Antibody Fv variants against a Streptomycetaceae carrier domain

The target was a carrier domain-containing protein from Streptomycetaceae, and the sequence used may represent one domain of it. The site was mostly helical, with hydrophobic side chains bordered by charged and polar ones.

Target sequence: MEEVLAQTAKELGIGVGEIAEDSVLKQLPGADSVRLLRVVAQIERVYDVEFEDEAIFDVGTPRQLTDLVLAQARAEA

Starting Fv: VH: QVQLVQSGAEVKKPGASVKVSCKASGYSIKYTFLHWVRQAPGQGLEWMGYILEAWDDIKYNEKFKGKATMTSDTSASTAYMELSSLRSDDTAVYYCARDLSPYRGGMAYWGQGTTVTVSS VL: DIVMTQSPSTLSASVGDRVTITCKASQSVYVFLAWYQQKPGKAPKLLISDADTLASGVPSRFSGSGSGTEFTLTISSLQPDDFATYFCQQYWSAPSTFGQGTKLEIK

A model of the two together, with the target as the first chain:
């Protein structure tokens, strides 16, 4: 969870204190489709996972992205 | 193999409209940015906008708002761009292009281009 | 809008020469810059993405460098197939914008 929040804050150019696990990603300051997909790409790199397209585009919160990371990492282990 | 095949050349009179198609194969157009780029005769490249259907996001270059309308039909794997109220300075080659991946910019895949000629 | 300015506008060179094309952004685009090659009557072809990453199938004599506001495309040893027009593109901020182009001509 903490790494997802940190990467999101970094990519959007906001403080990590402005993001909670239940924040709506598309409503965060600085968010747009391009920047949010860059967050996803960085998370794939940090955790060495590869997400399915449908799963990515259904994610709306940092918690959902974290759950996707954990599920994908378990499937690839 | 990713391919983008555009509709054929068009000759139009001022005031008419034209709809250019871009048929994709080898990937789903739903999950990646599809761009439109124009090139007037002897000129450089100009970004017109993109569609990202998965998030219902259509972004236009402000210069082309009201001139261009971008749509897509995911079931037909086809994107469209309609140009309205054509003028002679709309004469150009119009390209559709796809980014390298959903997460990375750089337009790796281009349609062959559609020449639109507007003359009286 | 971020203005991309290429230099030179036209470059004459011989086969075997090392050439360098520069692209300057009016504000930082970080590394979100691509280089394209275009031949007459053809769609552009991606050469470099993310400032320095060579696209698949592009010869290793092509290289890119730079970040922020200044970027360079280098061709280490020109081949006959390399005479074309070259464009940079920033995709950091909408609207995405291209440089005006650099025409590379045979001397």
């Amino acid at each position: 969870m903490e790494e997802v929040l940190a990467q999101t804050a970094k990519e959007l150019g906001i403080g990590v204190g402005e993001i909670a696990e239940d924040s709506v990603l598309k409503q965060l300051p600085g968010a747009d489709s391009v920047r949010l997909l860059r967050v996803v790409a960085q998370i794939e790199r940090v955790y060495d996972v590869e997400f399915e397209d449908e799963a990515i585009f259904d994610v709306g919160t940092p918690r959902q992205l974290t759950d996707l990371v954990l599920a994908q990492a378990r499937a690839e282990a | 193999q990713v391919q983008l095949v555009q509709s054929g050349a068009e000759v139009k009179k001022p005031g008419a409209s034209v709809k250019v198609s871009c048929k994709a194969s080898g990937y789903s157009i739903k999950y990646t940015f599809l761009h439109w780029v124009r090139q007037a005769p002897g000129q450089g490249l100009e970004w017109m906008g993109y569609i990202l259907e998965a998030w219902d996001d259509i972004k236009y270059n402000e210069k082309f708002k009201g001139k261009a309308t971008m749509t897509s039909d995911t079931s037909a794997s086809t994107a469209y761009m309609e140009l309205s109220s054509l003028r002679s300075d709309d004469t150009a080659v119009y390209y559709c292009a796809r980014d390298l991946s959903p997460y990375r910019g750089g337009m790796a895949y281009w349609g062959q281009g559609t020449t639109v000629t507007v003359s009286s | 809008d971020i203005v991309m300015t290429q230099s030179p506008s036209t470059l004459s060179a011989s086969v075997g020469d090392r050439v360098t094309i520069t692209c300057k952004a009016s504000q930082s685009v970080y590394v979100f810059l691509a280089w394209y090659q275009q031949k007459p009557g053809k769609a552009p072809k991606l050469l470099i993405s993310d400032a320095d990453t060579l696209a698949s199938g592009v010869p290793s004599r092509f290289s890119g460098s730079g970040s922020g506001t200044e970027f360079t495309l280098t061709i280490s040893s020109l081949q006959p197939d390399d005479f074309a027009t070259y464009f940079c593109q920033q995709y950091w901020s909408a609207p995405s914008t291209f440089g005006q182009g650099t025409k590379l001509e045979i001397k």

All structures and effects on binding described here were computed, and none was measured. Numbering is sequential along each chain, with antibody residues marked VH or VL. Each round made replacements in the best design so far, called the reference, and was judged against it.

Round 1 made VH Y31S/D57N, and the modelled interaction got much weaker. In the reference, VH Tyr31 in CDR-H1 lay against target Asp53, Glu54 and Phe57, while VH Asp57 in CDR-H2 hydrogen-bonded to target Ser33. The variant could not be placed reliably, and losing either the ring or the charge may have been responsible.

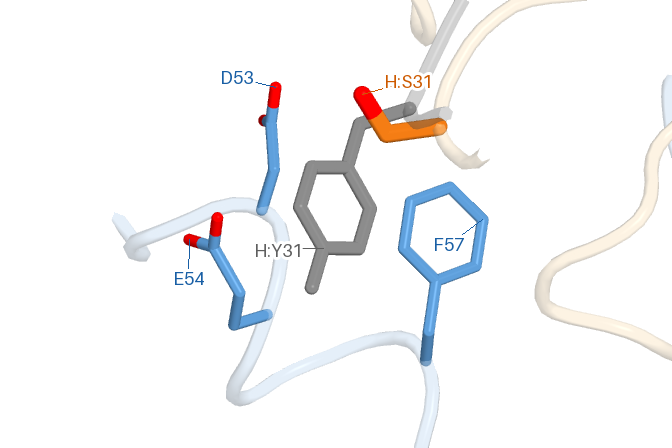
VH Y31S beside target Asp53, Glu54 and Phe57, with the old side chain gray, the new one orange and target residues blue. Throughout, dashed lines are the polar contacts of just the one model drawn; only those that persist from model to model count as bonds in the text.

In round 2, VH F33S/VL Y91F was predicted to destabilize the complex severely. VH Phe33 in CDR-H1 had covered target Ser33, Val34 and Leu37, and the backbone of VL Tyr91 in CDR-L3 had hydrogen-bonded to target Arg38. No dependable pose emerged. Phenylalanine can make the same backbone bond, so the lost VH ring was the likelier cause, though it was not tested alone.

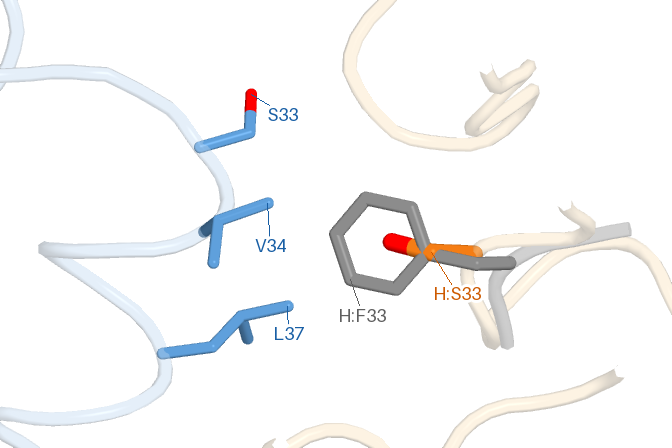
VH F33S with target Ser33, Val34 and Leu37.

Round 3, VH Y31A/P102T, was predicted to be damaging. Alanine removed the ring that met target Asp53, Glu54 and Phe57, and threonine replaced a CDR-H3 proline that only grazed target Leu37. Lost packing or a looser loop could have contributed, but the new geometry was uncertain.

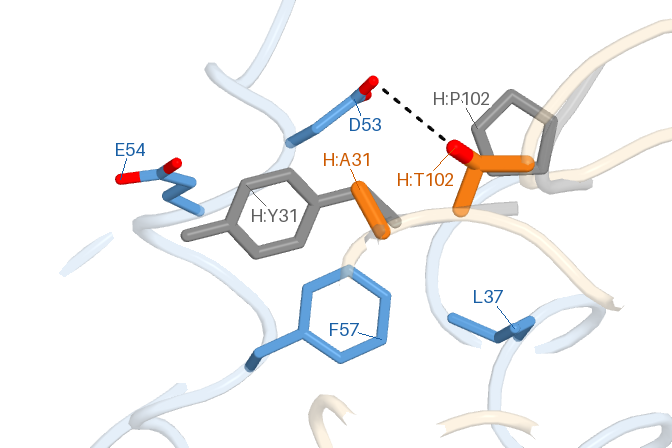
VH Y31A/P102T with target Leu37, Asp53, Glu54 and Phe57.

With VH Y31K/D57E in round 4, the modelled interaction got weaker. Lysine might seem a match for target Asp53 and Glu54, and glutamate kept the charge that had faced target Ser33. However, there was no trustworthy pose to support either pairing.

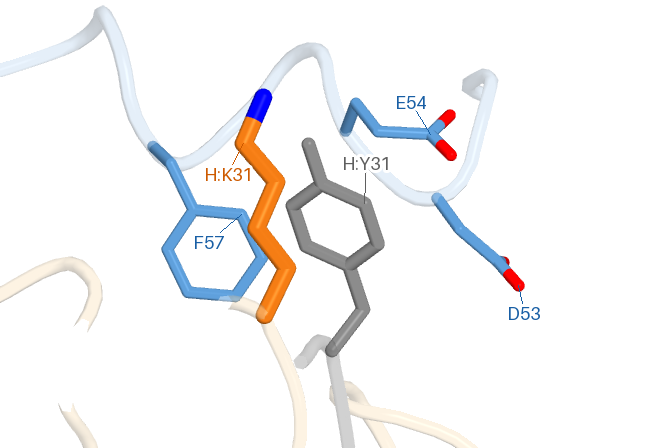
VH Y31K with target Asp53, Glu54 and Phe57.

Round 5 tested VH W55L alone, which was predicted to destabilize the complex. This CDR-H2 tryptophan had contacted target Lys26, Ser33, Leu36, Leu37 and Phe57 and hydrogen-bonded to the Phe57 backbone. The variant's placement was unclear, but leucine lacks both the broad indole surface and its donor nitrogen, which probably explained the loss.

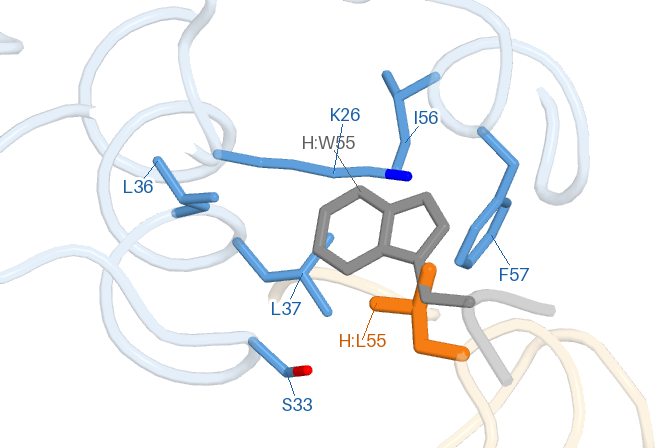
VH W55L with target Lys26, Ser33, Leu36, Leu37, Ile56 and Phe57.

In round 6, VH D57E/P102N was predicted to be tolerated, without a clear gain. VH Glu57 kept the bond to target Ser33, and VH Asn102 brushed target Leu37, Asp53 and Phe57. Elsewhere, VH Trp55 lost its contact with target Leu36, and VL Tyr91 its bond to target Arg38. The starting design remained the reference.

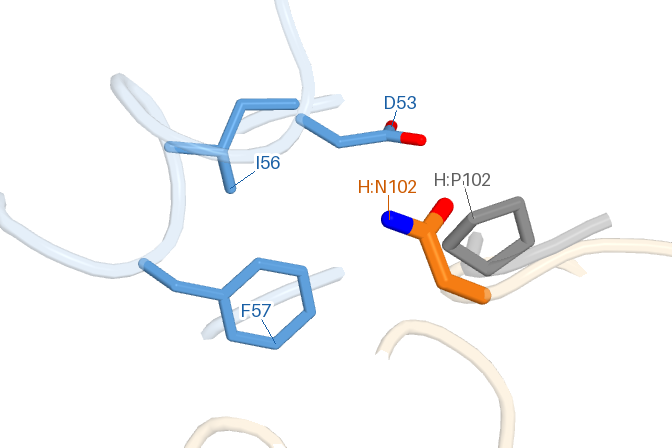
VH P102N with target Asp53, Ile56 and Phe57.

Round 7 introduced VH F33W/L52I, and the modelled interaction became far weaker. VH Phe33 had rested on target Ser33, Val34 and Leu37, and VH Leu52 in CDR-H2 on target Phe57. Both replacements stayed hydrophobic, suggesting that shape mattered at one or both positions, although no reliable structure showed how.

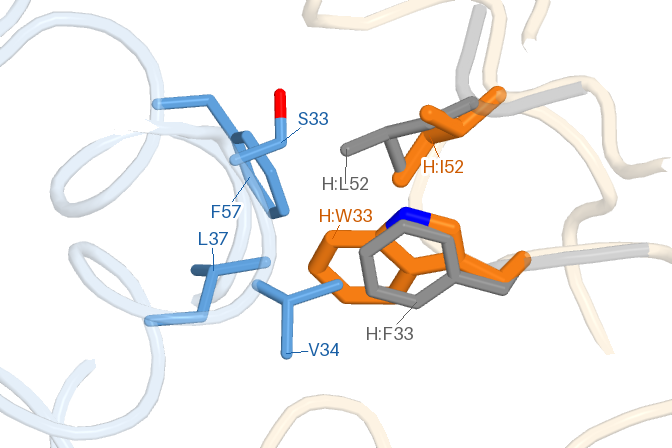
VH F33W/L52I laid onto the reference pose, with target Ser33, Val34, Leu37 and Phe57.

VH Y31H/L52V, in round 8, was predicted to be highly damaging. Both original residues had touched target Phe57, and both replacements were smaller. They may have left that ring poorly covered, but the binding arrangement was unresolved.

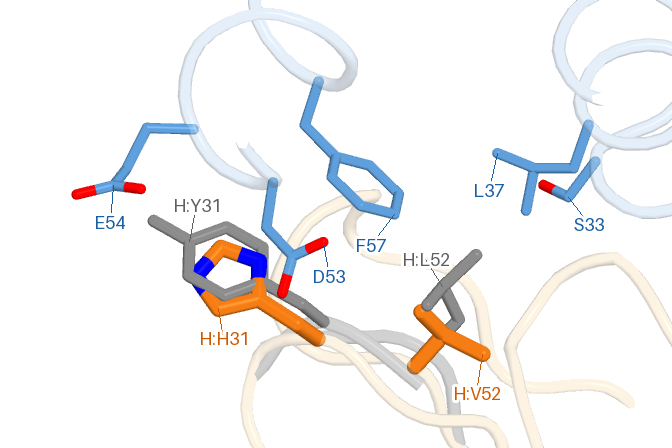
VH Y31H/L52V laid onto the reference pose, with target Ser33, Leu37, Asp53, Glu54 and Phe57.

Round 9, VH W55L/Y103D, was predicted to destabilize the complex greatly. VH Tyr103 in CDR-H3 had lain across target Leu37, Val40, Ala41, Glu44 and Ile56. The variant had no convincing pose. Its loss exceeded that of VH W55L alone, suggesting that aspartate was ill suited to a hydrophobic patch with an acidic edge.

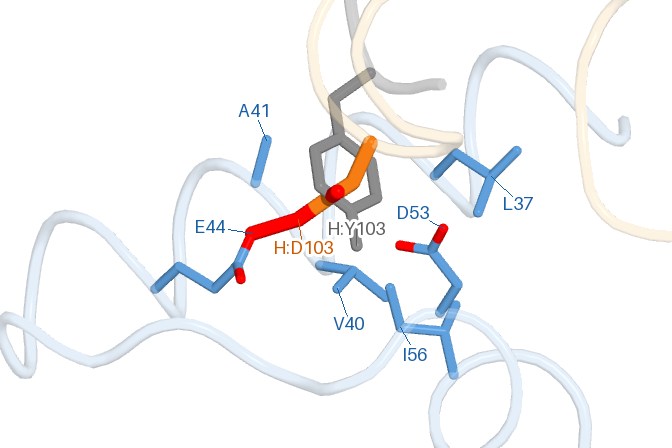
VH Y103D with target Leu37, Val40, Ala41, Glu44, Asp53 and Ile56.

After VH Y31F/Y50L in round 10, the modelled interaction was weaker. The ring that had faced target Asp53, Glu54 and Phe57 lost only its hydroxyl, and VH Tyr50 in CDR-H2 had merely skimmed target Ser33 and Val34. With the new contacts uncertain, the cause stayed open.

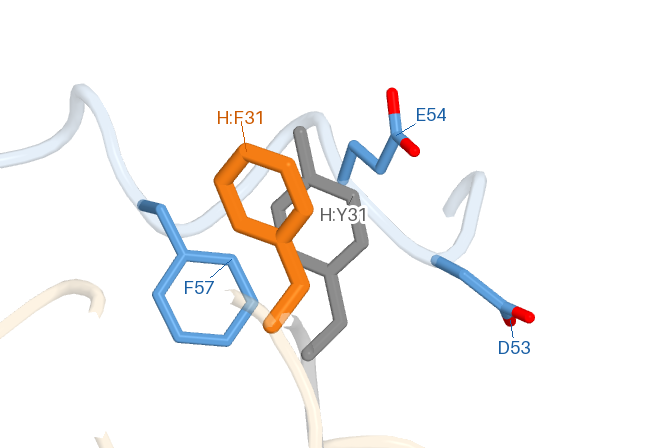
VH Y31F with target Asp53, Glu54 and Phe57.

Round 11 tested VH Y103T alone, which was predicted to stabilize the complex. Threonine gave up tyrosine's contacts with target Leu37 and Ile56, kept those with Val40 and Ala41, and hydrogen-bonded to Glu44. Neighbouring VH Pro102 settled against target Leu37. Threonine's methyl and hydroxyl groups plausibly suited this mix of nonpolar and acidic surface. The variant became the reference.

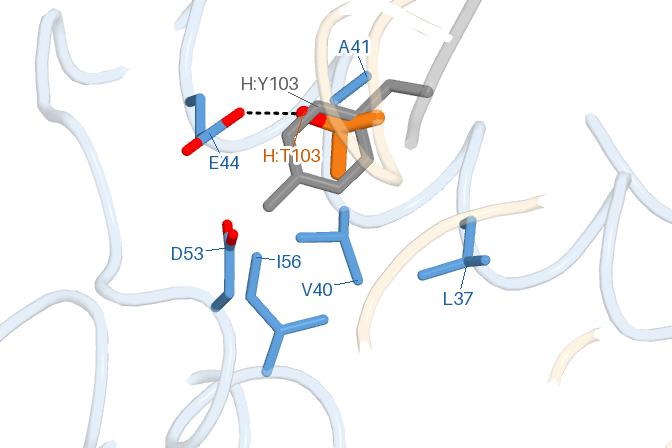
VH Y103T with target Leu37, Val40, Ala41, Glu44, Asp53 and Ile56.

In round 12, VH T103K left the modelled interaction essentially unchanged. Lysine ran along target Val40, Ala41, Glu44 and Ile56 and formed a salt bridge with Glu44. The cost of desolvating and ordering a long charged side chain may have offset these contacts. The reference kept threonine.

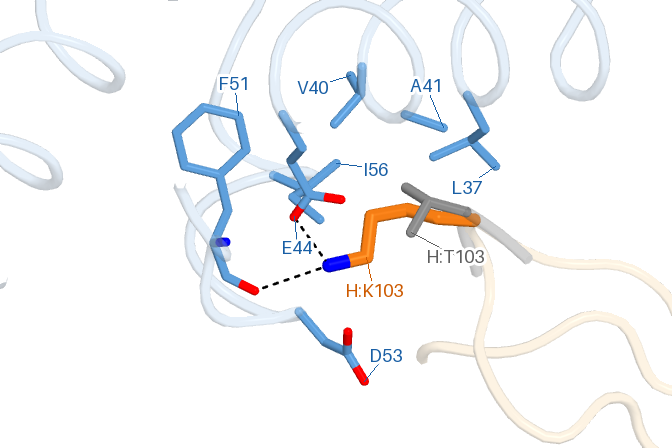
VH T103K with target Leu37, Val40, Ala41, Glu44, Phe51, Asp53 and Ile56.

Round 13, VH W55F/D57H, was predicted to be very damaging. Phenylalanine lacked the donor for the target Phe57 backbone, and histidine removed the carboxylate that had engaged target Ser33. The complex could not be modelled with confidence, and the two effects could not be separated.

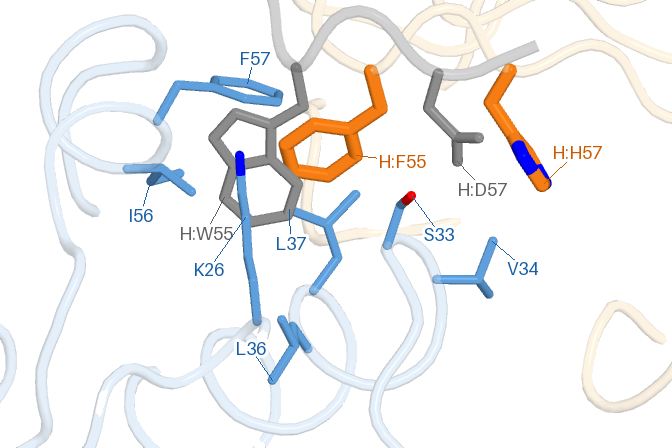
VH W55F/D57H with target Lys26, Ser33, Val34, Leu36, Leu37, Ile56 and Phe57.

With VH D57G in round 14, the modelled interaction got much weaker. The hydrogen bond to target Ser33 gave way to a glancing contact. This single replacement pointed to the importance of that bond, though glycine may also have loosened CDR-H2.

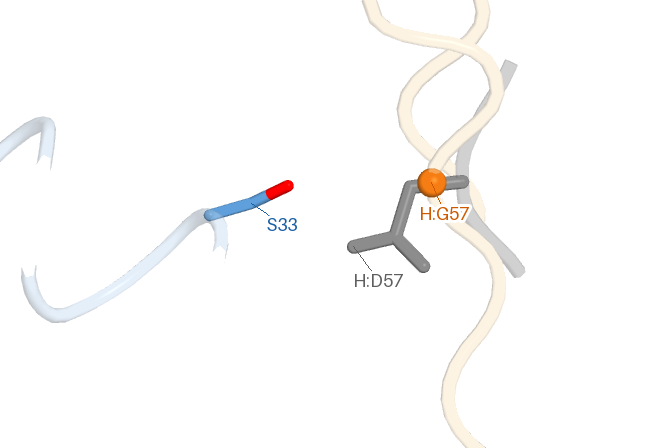
VH D57G with target Ser33.

Round 15 made VH T32H/VL W92Y, which was predicted to be advantageous. In CDR-H1, VH His32 hydrogen-bonded to target Asp53, whereas threonine had made no lasting contact. In CDR-L3, VL Tyr92 kept the packing and backbone bond that tryptophan had made with target Arg38 in the reference. Contact with target Leu37 passed from VH Pro102 to VH Thr103. The new bond may have helped, but neither replacement was isolated. Both were carried forward.

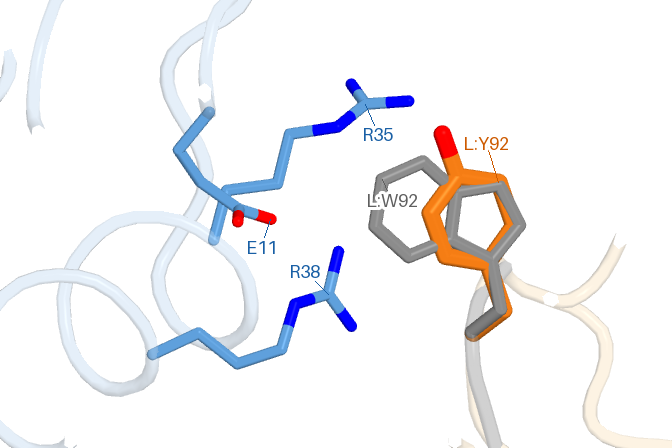
VL W92Y with target Glu11, Arg35 and Arg38.

In round 16, VH E53P/VL P95V made the modelled interaction stronger. Neither position, in CDR-H2 and CDR-L3 respectively, touched the target consistently before or after, but VL Ala94 gained a contact with target Val34. Because proline restricts the backbone, altered loop shape was a possible explanation. The pair joined the reference.

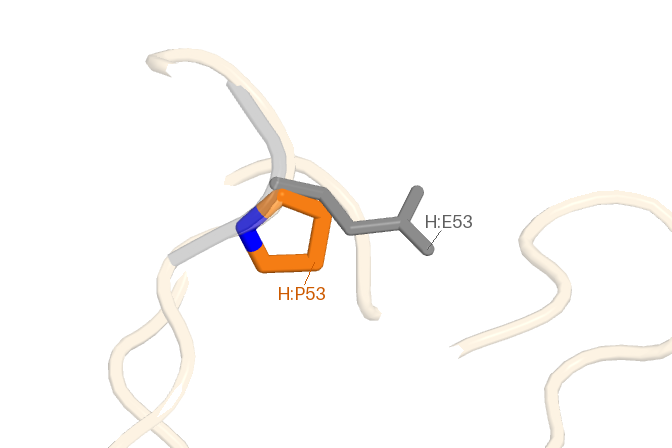
VH E53P, with no target residue near enough to be drawn.

Round 17, VH W55L/T103I, was predicted to destabilize the complex sharply. VH Leu55 reached only target Phe57 and made no backbone bond. VH Ile103 contacted target Leu37, Val40, Ala41, Glu44 and Ile56 but lost the hydrogen bond to Glu44. Its wider packing, and a new contact between VH Tyr50 and target Val34, apparently could not compensate.

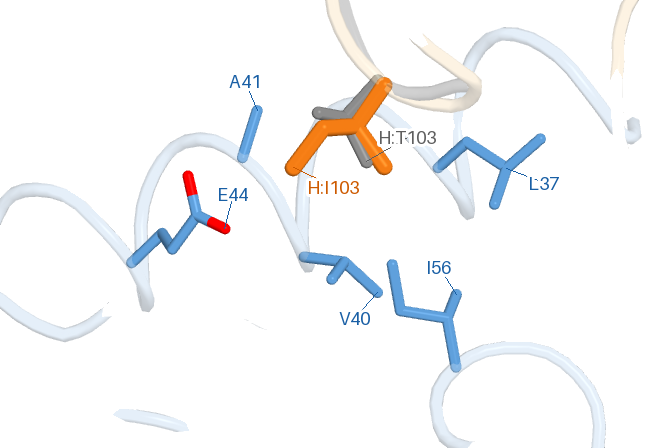
VH T103I with target Leu37, Val40, Ala41, Glu44 and Ile56.

With VH D57E/VL Y92F in round 18, the modelled interaction got weaker. VH Glu57 still bonded to target Ser33, and VL Phe92 preserved the interactions with target Arg38. VH Trp55 lost target Leu36, but that had also happened in round 6 without a net penalty, so the contacts did not fully explain the result.

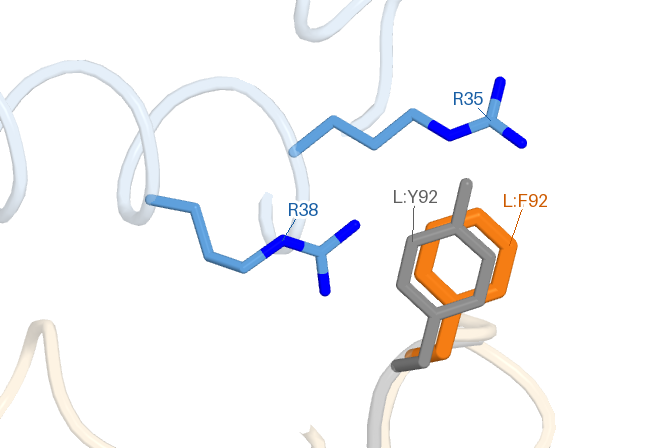
VL Y92F with target Arg35 and Arg38.

The best design overall came from round 16 and carried VH T32H/E53P/Y103T and VL W92Y/P95V. Its modelled interaction was far stronger than that of the starting Fv, and its interface was predicted with confidence.

Final Fv: VH: QVQLVQSGAEVKKPGASVKVSCKASGYSIKYHFLHWVRQAPGQGLEWMGYILPAWDDIKYNEKFKGKATMTSDTSASTAYMELSSLRSDDTAVYYCARDLSPTRGGMAYWGQGTTVTVSS VL: DIVMTQSPSTLSASVGDRVTITCKASQSVYVFLAWYQQKPGKAPKLLISDADTLASGVPSRFSGSGSGTEFTLTISSLQPDDFATYFCQQYYSAVSTFGQGTKLEIK

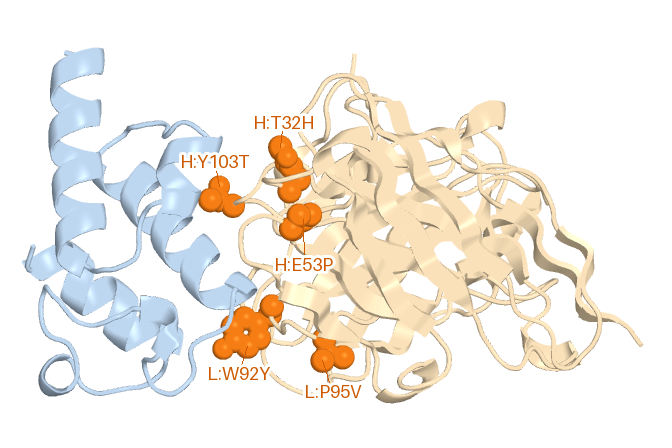
The whole final complex, with the target pale blue, the Fv pale orange and side chains that differ from the start as orange spheres.

Taken together, the predictions favored aromatic and aliphatic cover for target Val34, Leu37 and Phe57, supplied by VH Tyr31, Phe33, Leu52, Ala54, Trp55 and Pro102 and by VL Ala94. Single replacements gave the clearest support to tryptophan at VH 55, a hydrogen-bond partner for target Ser33 such as aspartate at VH 57, and threonine or lysine at VH 103 to combine packing with a polar link to target Glu44. Target Arg38 was held by the rings of VL Phe32 and Tyr92 and by the CDR-L3 backbone. VH His32 with VL Tyr92, and VH Pro53 with VL Val95, were supported only as pairs. The predictions argued against leucine at VH 55, glycine at VH 57 and aspartate at VH 103 and, less firmly because those replacements came in pairs, against changing VH Tyr31, Phe33 or Leu52.